The target is an SGNH hydrolase-type esterase domain-containing protein from Primorskyibacter, possibly one domain of it. Its site combines helices, strands and loops, and is rich in arginines and small polar side chains.

Target sequence: MPIDALVIGDSHSRALRSGCNANGLKIQGFSASGTNWIDQTLRFDRKRGLRSTTNRGMNRRFDKIAEAVGVENIFDTGAPALISLFNLGRLSGGFSWHNHHVPEEDDRDADALHVSPAFLRDYVLEQRRFQLGLMKRISVRSKVCIVAPPPINPSPASRAMRRILCESVRDMKLPLVDPLDFMEDGTVSLPPEHIHEDGRHGNDAYGTWLVGHMIAAGAIPKSGASDAA

Starting binder, an 82-residue helical minibinder: GFEEIKAIMIKLAKKALAQTTNEKIKKMLKRLIRTLEKSKDFDDAAEHAEDQLDHLIDLLKFHGYFKAAKLLKKILKKIRNN

This is the structural model for those sequences.
């Protein structure tokens, strides 16, 4: 069955999937917690696209996608892949990082060990080397659109790390949607009405809003809809 | 099947809840329990509970609730192995 997009990634892709459905896009995909998207457990598979060595449920969901679209490799759907893989919350949310290693511009704790912008950049890119590489490798096989997570009452460290990852995606010449680009200049956080009750994710209204703006901006690459039977 | 494992996962989550005195963490564990109770299969549990589990495991370890964190890791393994 033809689809308009394949939507995969960490927990932030859930709102993206909800927004696609609310905007009338036909999708396949799933969301999995960020600890599933690491080089110790996830392998590229030439035949099937991706395989997890430790998560049978993830592999079952990859297989269901392939079956539903009628493909062997999930990246051969003819539709673009919308990808959310920053796993920003776990990157910035290590409690030791917030308490001990803040950017130089963050002077909230005089006893904190301050780090340079260059150190922070090297740290972030090393910690996300696999996820950035995965985006690039998928892009060889499928059209992609990388979707940055929304900022939700972020710490200065979270803001800086999010910026670094957005810059890295752009430096790789991959299409990036940053939800801040659809908001008023100077916006630092989603408004409360777009924040899920868990305080950590965008909600369904955010998803509807985000995907609506993506469509209006032409940010979702055209699928191979001409291949539909 | 799933209903038997779901009951085990809920029992483990309730055991973890009983081991914490932190009110914010208790609220989050109660939310996890409700999420597990509403789950219809392993894919549904994976979709809605895994992120909560990852977050709670980190938070429990940070606050020194190591036994409770191990209980939640068992839940996570059951979701991922089935």
């Amino acid at each position: 069955m033809p689809i308009d997009a394949l939507v995969i990634g960490d927990s932030h892709s859930r709102a993206l999937r909800s927004g696609c459905n609310a905007n009338g896009l036909k999708i396949q995909g799933f969301s999995a917690s960020g600890t599933n998207w690491i080089d110790q457990t996830l392998r590229f598979d030439r035949k099937r696209g991706l395989r997890s060595t430790t998560n049978r449920g993830m592999n079952r969901r990859f297989d269901k996608i392939a079956e539903a679209v009628g493909v062997e490799n999930i990246f051969d759907t003819g539709a673009p892949a919308l990808i959310s893989l920053f796993n920003l919350g776990r990157l910035s949310g290590g409690f030791s990082w917030h308490n001990h290693h803040v950017p130089e511009e963050d002077d909230r704790d005089a006893d904190a060990l301050h780090v340079s912008p260059a150190f922070l950049r090297d740290y972030v890119l090393e910690q996300r080397r696999f996820q950035l590489g995965l985006m690039k490798r998928i892009s060889v096989r499928s059209k992609v659109c990388i979707v940055a997570p929304p900022p939700i009452n972020p710490s200065p460290a979270s803001r800086a790390m999010r910026r670094i990852l957005c810059e890295s995606v752009r430096d790789m010449k991959l299409p990036l949607v940053d939800p801040l680009d659809f908001m008023e200049d100077g916006t630092v956080s989603l408004p409360p009405e777009h924040i899920h009750e868990d305080g950590r994710h965008g909600n369904d209204a955010y998803g509807t809003w985000l995907v609506g703006h993506m469509i209006a901006a032409g940010a979702i690459p055209k699928s191979g809809a001409s291949d539909a039977a | 099947g799933f209903e038997e494992i779901k009951a085990i996962m809920i029992k483990l989550a309730k055991k973890a809840l009983a081991q914490t005195t932190n009110e914010k963490i208790k609220k989050m564990l109660k939310r996890l329990i409700r999420t597990l109770e509403k789950s219809k299969d392993f894919d549904d549990a994976a979709e809605h509970a895994e992120d909560q589990l990852d977050h709670l495991i980190d938070l429990l370890k940070f606050h020194g609730y190591f036994k409770a964190a191990k209980l939640l890791k068992k839940i996570l393994k059951k979701i991922r192995n089935n």

All structures and outcomes here are computed predictions, not measurements. Each candidate carries mutations to the best binder so far, called the template, and is compared with it.

What follows from changing arginine 31 to lysine, phenylalanine 42 to valine and arginine 80 to isoleucine? Binder Arg31 rests against target Asp198, Phe42 grazes target Arg60, and Arg80, in helix 4, hydrogen-bonds to target Ser33, Thr35 and Asn36. The result is a large predicted loss. Lys31 makes no steady contact, and Ile80 keeps backbone bonds but cannot supply arginine's side-chain bonds, a likely cost.

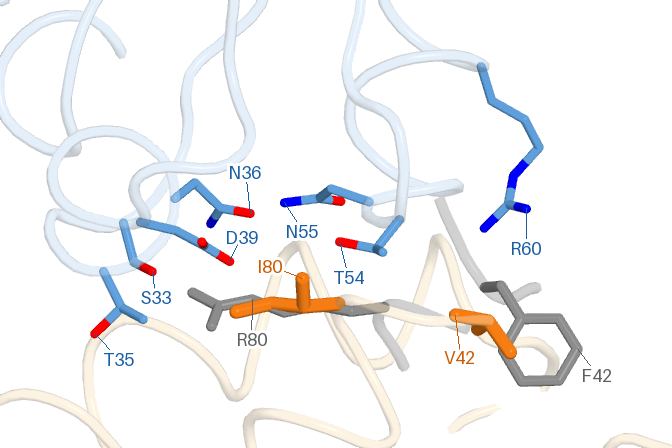
Arginine 80 to isoleucine and phenylalanine 42 to valine near target Ser33, Thr35, Asn36 and Arg60, with old side chains gray, new ones orange and target residues blue. Throughout, dashed lines are the polar contacts of just the one model drawn; only those that persist from model to model count as bonds in the text.

How does helix 3 take glutamate 47 to lysine, aspartate 54 to leucine and histidine 55 to leucine? Glu47 forms salt bridges with target Arg14, Arg17 and Arg61, Asp54 hydrogen-bonds to target Ser33 and Thr35, and His55 lies against target Arg200. This candidate scores far below the template, with no reliable placement. Lysine probably repels the arginines, and leucine's side chain cannot hydrogen-bond.

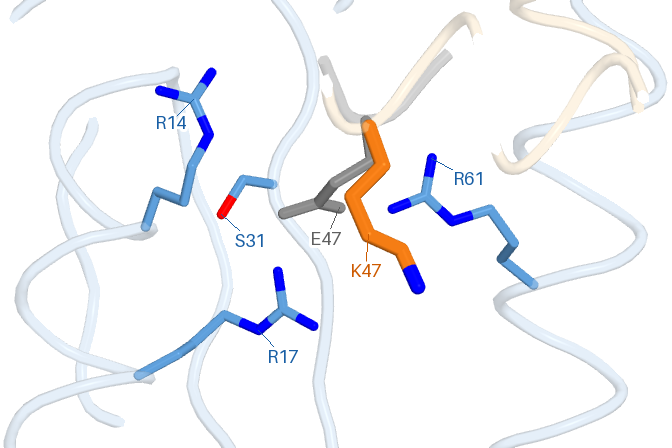
Glutamate 47 to lysine, overlaid on the template's pose, beside target Arg14, Arg17 and Arg61.

What about aspartate 54 to glutamine, aspartate 58 to histidine and leucine 59 to glutamine? Asp54 bonds to target Ser33 and Thr35, Asp58 pairs with target Arg90, and Leu59 contacts target Phe95. The candidate comes out far behind in the prediction. Gln54 keeps both bonding partners, but His58 and Gln59 lose theirs. Removing two negative charges may matter on so positive a surface.

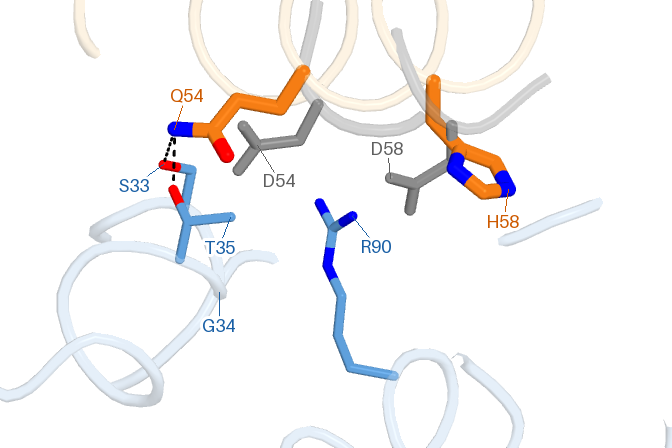
Aspartate 54 to glutamine and aspartate 58 to histidine, with target Ser33, Thr35 and Arg90.

Where do alanine 46 to valine and glutamate 47 to glutamine lead? Ala46 brushes target Arg61, one of Glu47's salt-bridge partners. The predicted loss is large, and the binder's position becomes uncertain. Glutamine has glutamate's shape without its charge, suggesting that charge matters here, though valine's bulk could contribute.

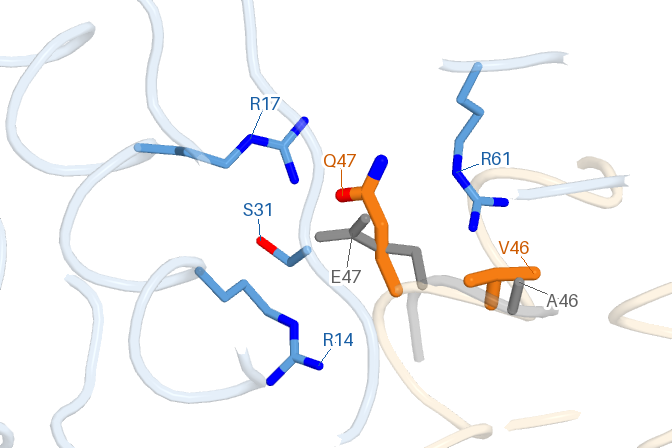
Glutamate 47 to glutamine and alanine 46 to valine, near target Arg14, Arg17 and Arg61.

And methionine 28 to leucine, glutamate 47 to aspartate and phenylalanine 62 to lysine? Met28 has no steady target contact, Glu47 sits among the target's arginines, and Phe62 leans on target Phe95. The candidate scores about level, and the template stays. Asp47 retains salt bridges to target Arg17 and Arg61, so a shorter acid appears to suffice. Lys62 gives up the aromatic contact without evident cost.

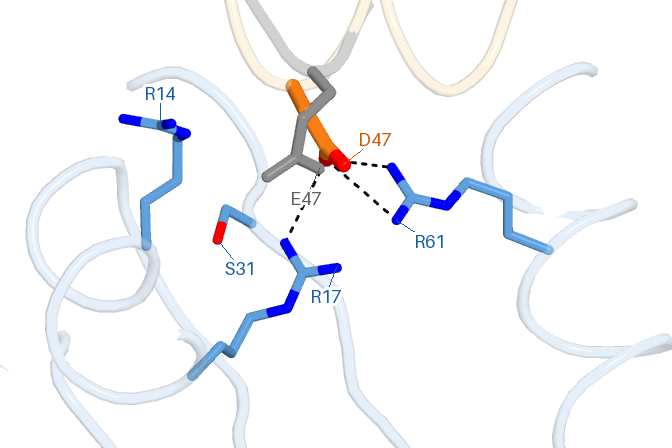
Glutamate 47 to aspartate, with target Arg14, Arg17 and Arg61.

What comes of aspartate 54 to lysine with arginine 80 to proline? Both original residues hydrogen-bond to target Ser33 and Thr35. The prediction puts this candidate far behind and cannot place it confidently. Lysine reverses a charge, while proline lacks arginine's hydrogen-bond donors and may distort helix 4. Either could be responsible.

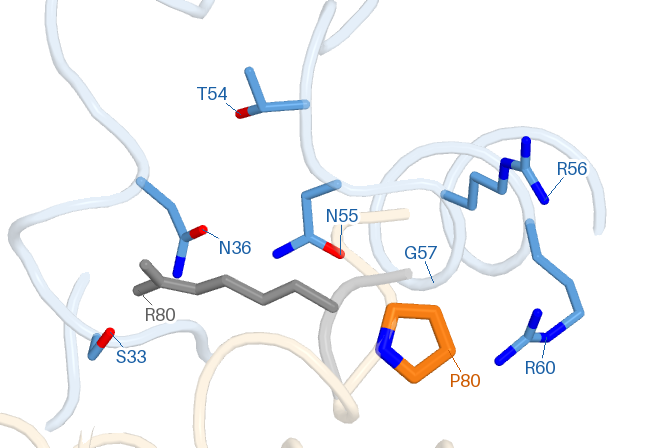
Arginine 80 to proline, overlaid on the template's pose, near target Ser33, Asn36 and Arg56.

How do histidine 48 to tyrosine and phenylalanine 62 to glutamate fare? His48 only skims target Arg14, while Phe62 contacts target Phe95. They bring a predicted gain, and both enter the template. Tyr48 lies against target Arg14, plausibly because a broad aromatic ring suits arginine's flat, charged end. Glu62 just grazes target Gly93, Phe95 and His98. Neither mutation can be credited alone.

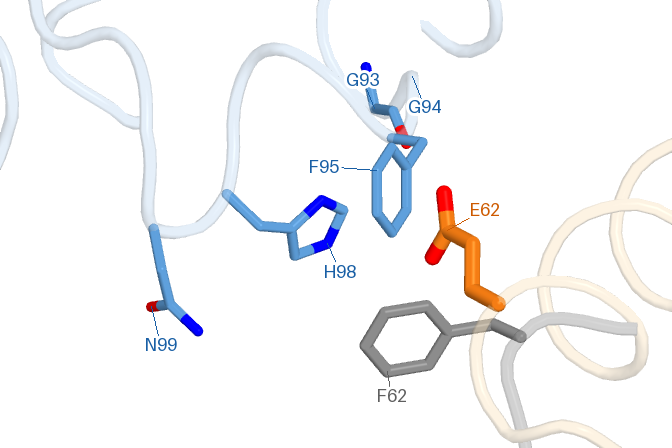
Phenylalanine 62 to glutamate, beside target Gly93, Phe95 and His98.

What happens with lysine 38 to arginine, alanine 46 to threonine and glutamate 47 to aspartate? Lys38 has no steady target partner, Ala46 brushes target Arg61, and Glu47 now engages target Ser31 as well as the arginines. This candidate scores below the template. Thr46 reaches target Phe30, Asp47 keeps its salt bridges but loses target Ser31, and Arg38 finds no partner. These contacts offer no clear cause.

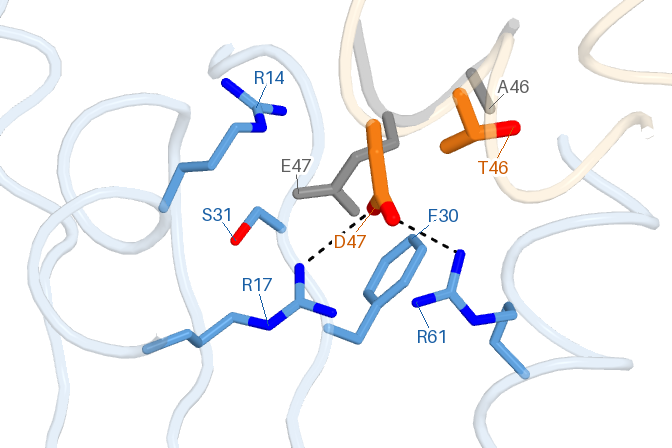
Glutamate 47 to aspartate and alanine 46 to threonine, with target Arg17, Phe30, Ser31 and Arg61.

What if alanine 46 to threonine and glutamate 47 to aspartate come with phenylalanine 42 to tryptophan instead? Phe42, also in helix 3, lightly touches target Arg60. The candidate comes out ahead in the prediction, and all three mutations carry forward. Thr46 again meets target Phe30, and binder Tyr48 gains a hydrogen bond to target Arg14. The contrast with the previous candidate points to having Trp42 or keeping Lys38. Neither steadily contacts the target, so the effect may be indirect.

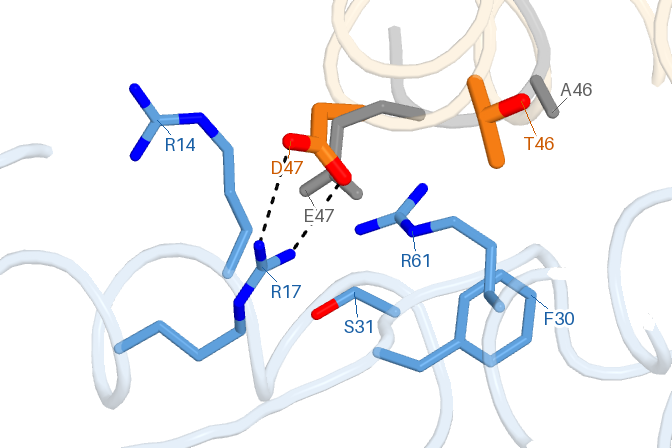
Glutamate 47 to aspartate and alanine 46 to threonine, near target Arg14, Arg17, Phe30 and Arg61.

What do tyrosine 48 to phenylalanine and arginine 80 to phenylalanine do? Tyr48 hydrogen-bonds to target Arg14, and Arg80 to target Thr35 and Asn36. A large predicted loss follows, with no dependable binding arrangement. Both sites lose polar groups, and a hydrophobic ring seems poorly matched to the polar surroundings of position 80.

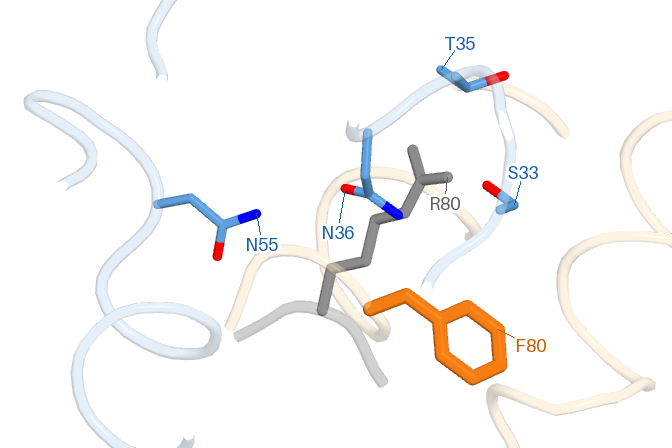
Arginine 80 to phenylalanine, beside target Ser33, Thr35, Asn36 and Asn55.

How about methionine 28 to aspartate, leucine 56 to alanine and leucine 76 to valine? These sit in helices 2, 3 and 4, without steady target contacts. The candidate scores above the template and replaces it. The new residues make no steady contacts either, but binder Asp47 gains backbone hydrogen bonds with target Arg14 and Ser31, while Thr46 leaves target Phe30 and Tyr48 loses its hydrogen bond. Shifted helix packing or added negative charge might explain the gain.

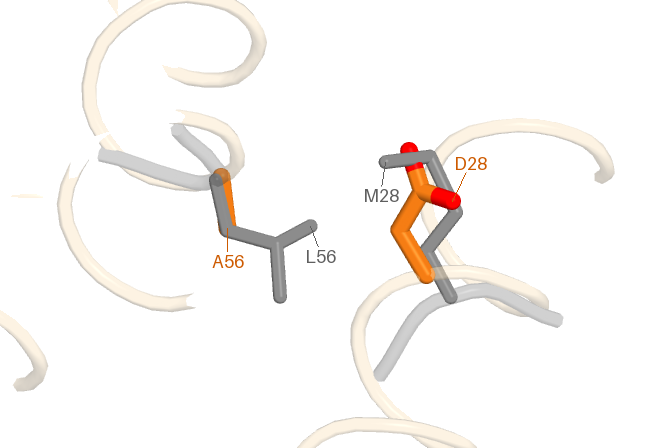
Methionine 28 to aspartate and leucine 56 to alanine, with no target residue close enough to draw.

What results from aspartate 43 to glycine, glutamate 62 to asparagine and arginine 80 to lysine? Asp43 pairs with target Arg61 and Lys64, Glu62 has no steady partner, and Arg80 bonds to target Thr35 and the backbone of target Arg56 and Gly57. The candidate falls far behind in the prediction. Gly43 loses both salt bridges, and Lys80 bonds to target Thr35 and Asn36 but loses the backbone pairing. Both losses probably count.

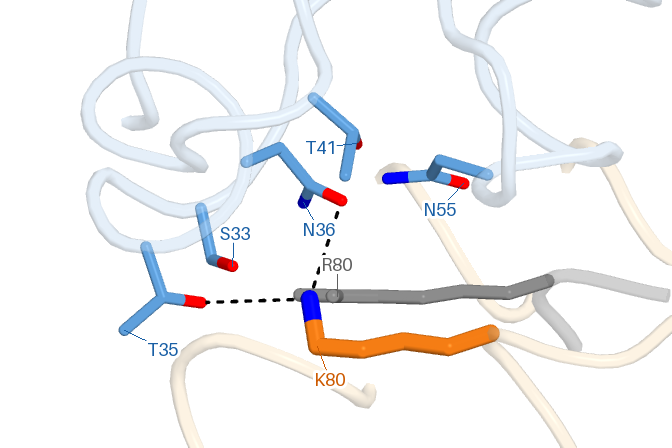
Arginine 80 to lysine, with target Thr35, Asn36 and Asn55.

Where do glutamate 62 to valine, arginine 80 to threonine and asparagine 81 to aspartate leave the design? Glu62 is unengaged, Arg80 reaches target Thr35, and Asn81 makes a backbone hydrogen bond with target Arg60. It scores far below the template. Val62 gains contact with target Phe95 and His98, but Thr80 no longer bonds to target Thr35, and Asp81 loses its bond too. The hydrophobic contact apparently cannot compensate.

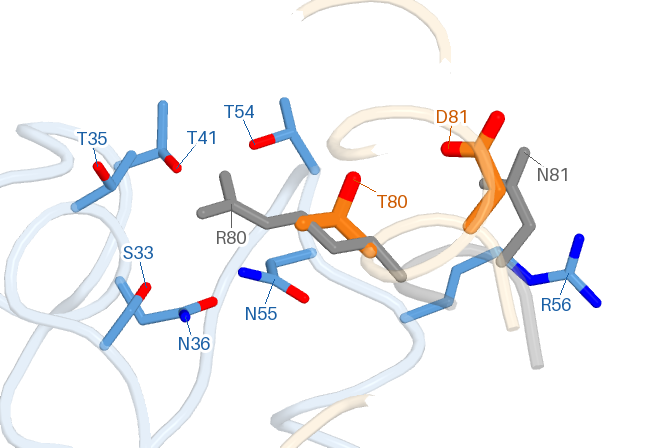
Arginine 80 to threonine and asparagine 81 to aspartate, near target Thr35, Asn55 and Arg56.

What of arginine 31 to tryptophan, arginine 34 to lysine and threonine 46 to alanine? In helix 2, Arg31 bonds to target Glu197's backbone and contacts target Asp198, while Arg34 grazes target Glu197. Thr46 skims target Ser31, Met58 and Arg61. The outcome is a predicted loss. Trp31 rests on target His196 and Glu197 without that bond, and Lys34 loses touch. This acidic loop may prefer arginine.

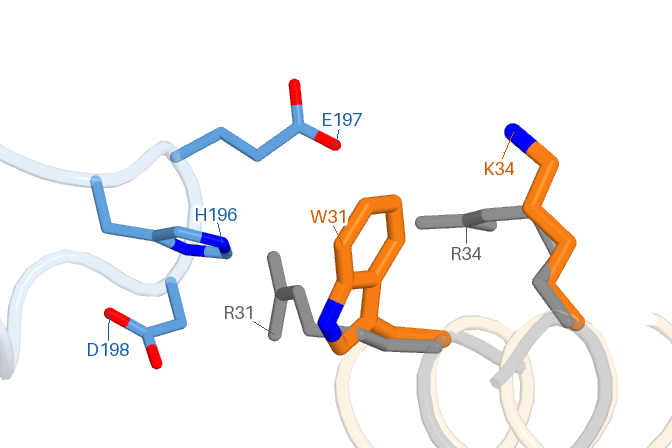
Arginine 31 to tryptophan and arginine 34 to lysine, beside target His196, Glu197 and Asp198.

How does helix 4 respond to isoleucine 79 to lysine, arginine 80 to isoleucine and asparagine 81 to aspartate? The original residues respectively brush target Gly57, bond to target Thr35 and bond to target Arg60. The candidate comes out far behind in the prediction, with no trustworthy placement. Losing Arg80 is again a suspect, though Lys79 also brings positive charge toward an arginine-rich stretch.

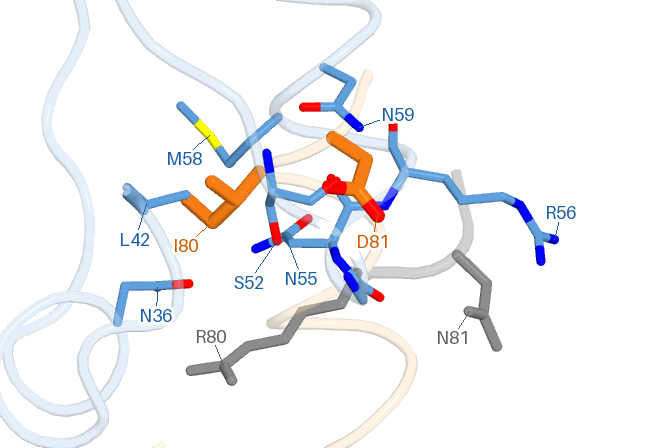
Arginine 80 to isoleucine and asparagine 81 to aspartate, overlaid on the template's pose, near target Asn36, Asn55 and Arg56.

What follows aspartate 51 to serine, histidine 55 to glutamine and asparagine 81 to aspartate? Asp51 bonds to target Ser11 and pairs with target Arg200, which His55 also contacts. Asn81 bonds to target Arg60. The predicted loss is large. Ser51 now hydrogen-bonds to target Arg14, Gln55 to target Arg200, and Asp81 keeps its backbone bond. These neutral bonds, and a new salt bridge from binder Asp28 to target Arg200, seem not to replace Asp51's interactions.

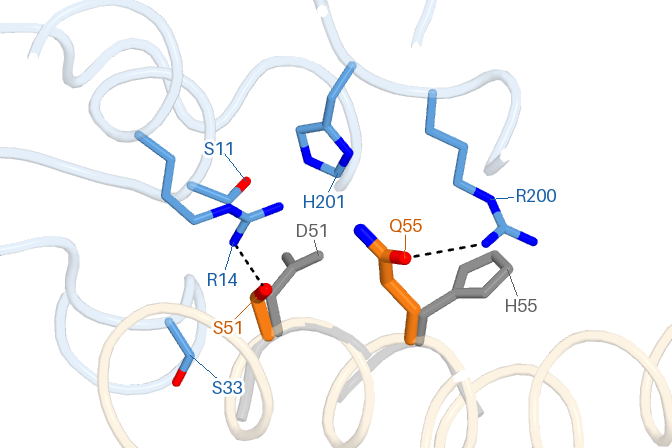
Aspartate 51 to serine and histidine 55 to glutamine, with target Ser11, Arg14 and Arg200.

And glutamate 50 to isoleucine with glutamate 62 to alanine? Glu50 hydrogen-bonds to target Ser33 and Asn36, while Glu62 has no steady partner. This candidate scores far below the template, and its placement is unresolved. Position 50 is the likelier cause, since isoleucine removes both charge and hydrogen bonding from the middle of the interface.

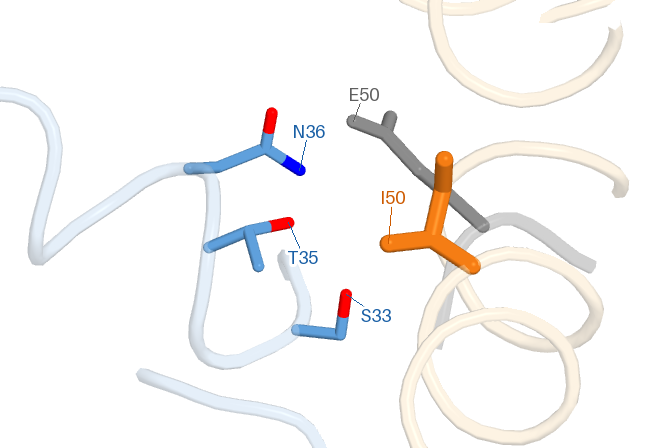
Glutamate 50 to isoleucine, beside target Ser33, Thr35 and Asn36.

The best design overall is the eleventh candidate, which scores far above the start and has a confidently predicted interface. It carries the mutations Asp28, Trp42, Thr46, Asp47, Tyr48, Ala56, Glu62 and Val76.

Final binder: GFEEIKAIMIKLAKKALAQTTNEKIKKDLKRLIRTLEKSKDWDDATDYAEDQLDHAIDLLKEHGYFKAAKLLKKIVKKIRNN

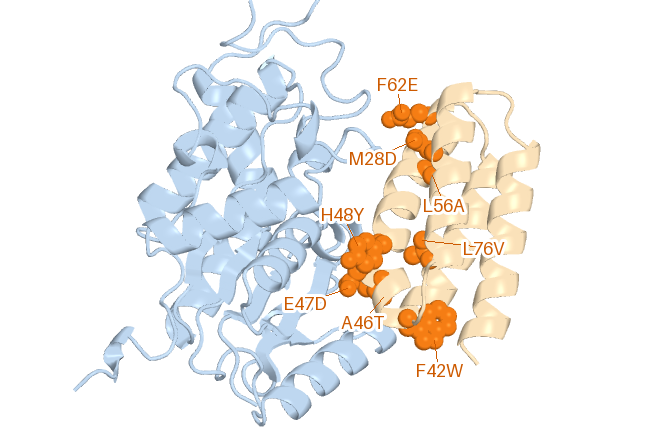
The final complex, with the target pale blue, the binder pale orange and side chains that differ from the start as orange spheres.

The predictions favor an acidic face on binder helix 3. Asp43 meets target Arg61 and Lys64, an acid at 47 meets target Arg17 and Arg61, Asp51 meets target Ser11 and Arg200, and Asp58 meets target Arg90. Glu50 and Asp54 supply hydrogen bonds to the target's polar patch from Ser33 to Asn36. Binder Tyr48 and His55 lay rings against target Arg14 and Arg200.

They also favor arginine at binder position 80, reaching target Thr35, and at 31, beside target Glu197 and Asp198. Binder position 62 needs no hydrophobic side chain. Avoid neutralizing or reversing the interface acids, or replacing Arg80, since every candidate doing so shows a large predicted loss. Because mutations always came in groups, each single-position preference remains an inference.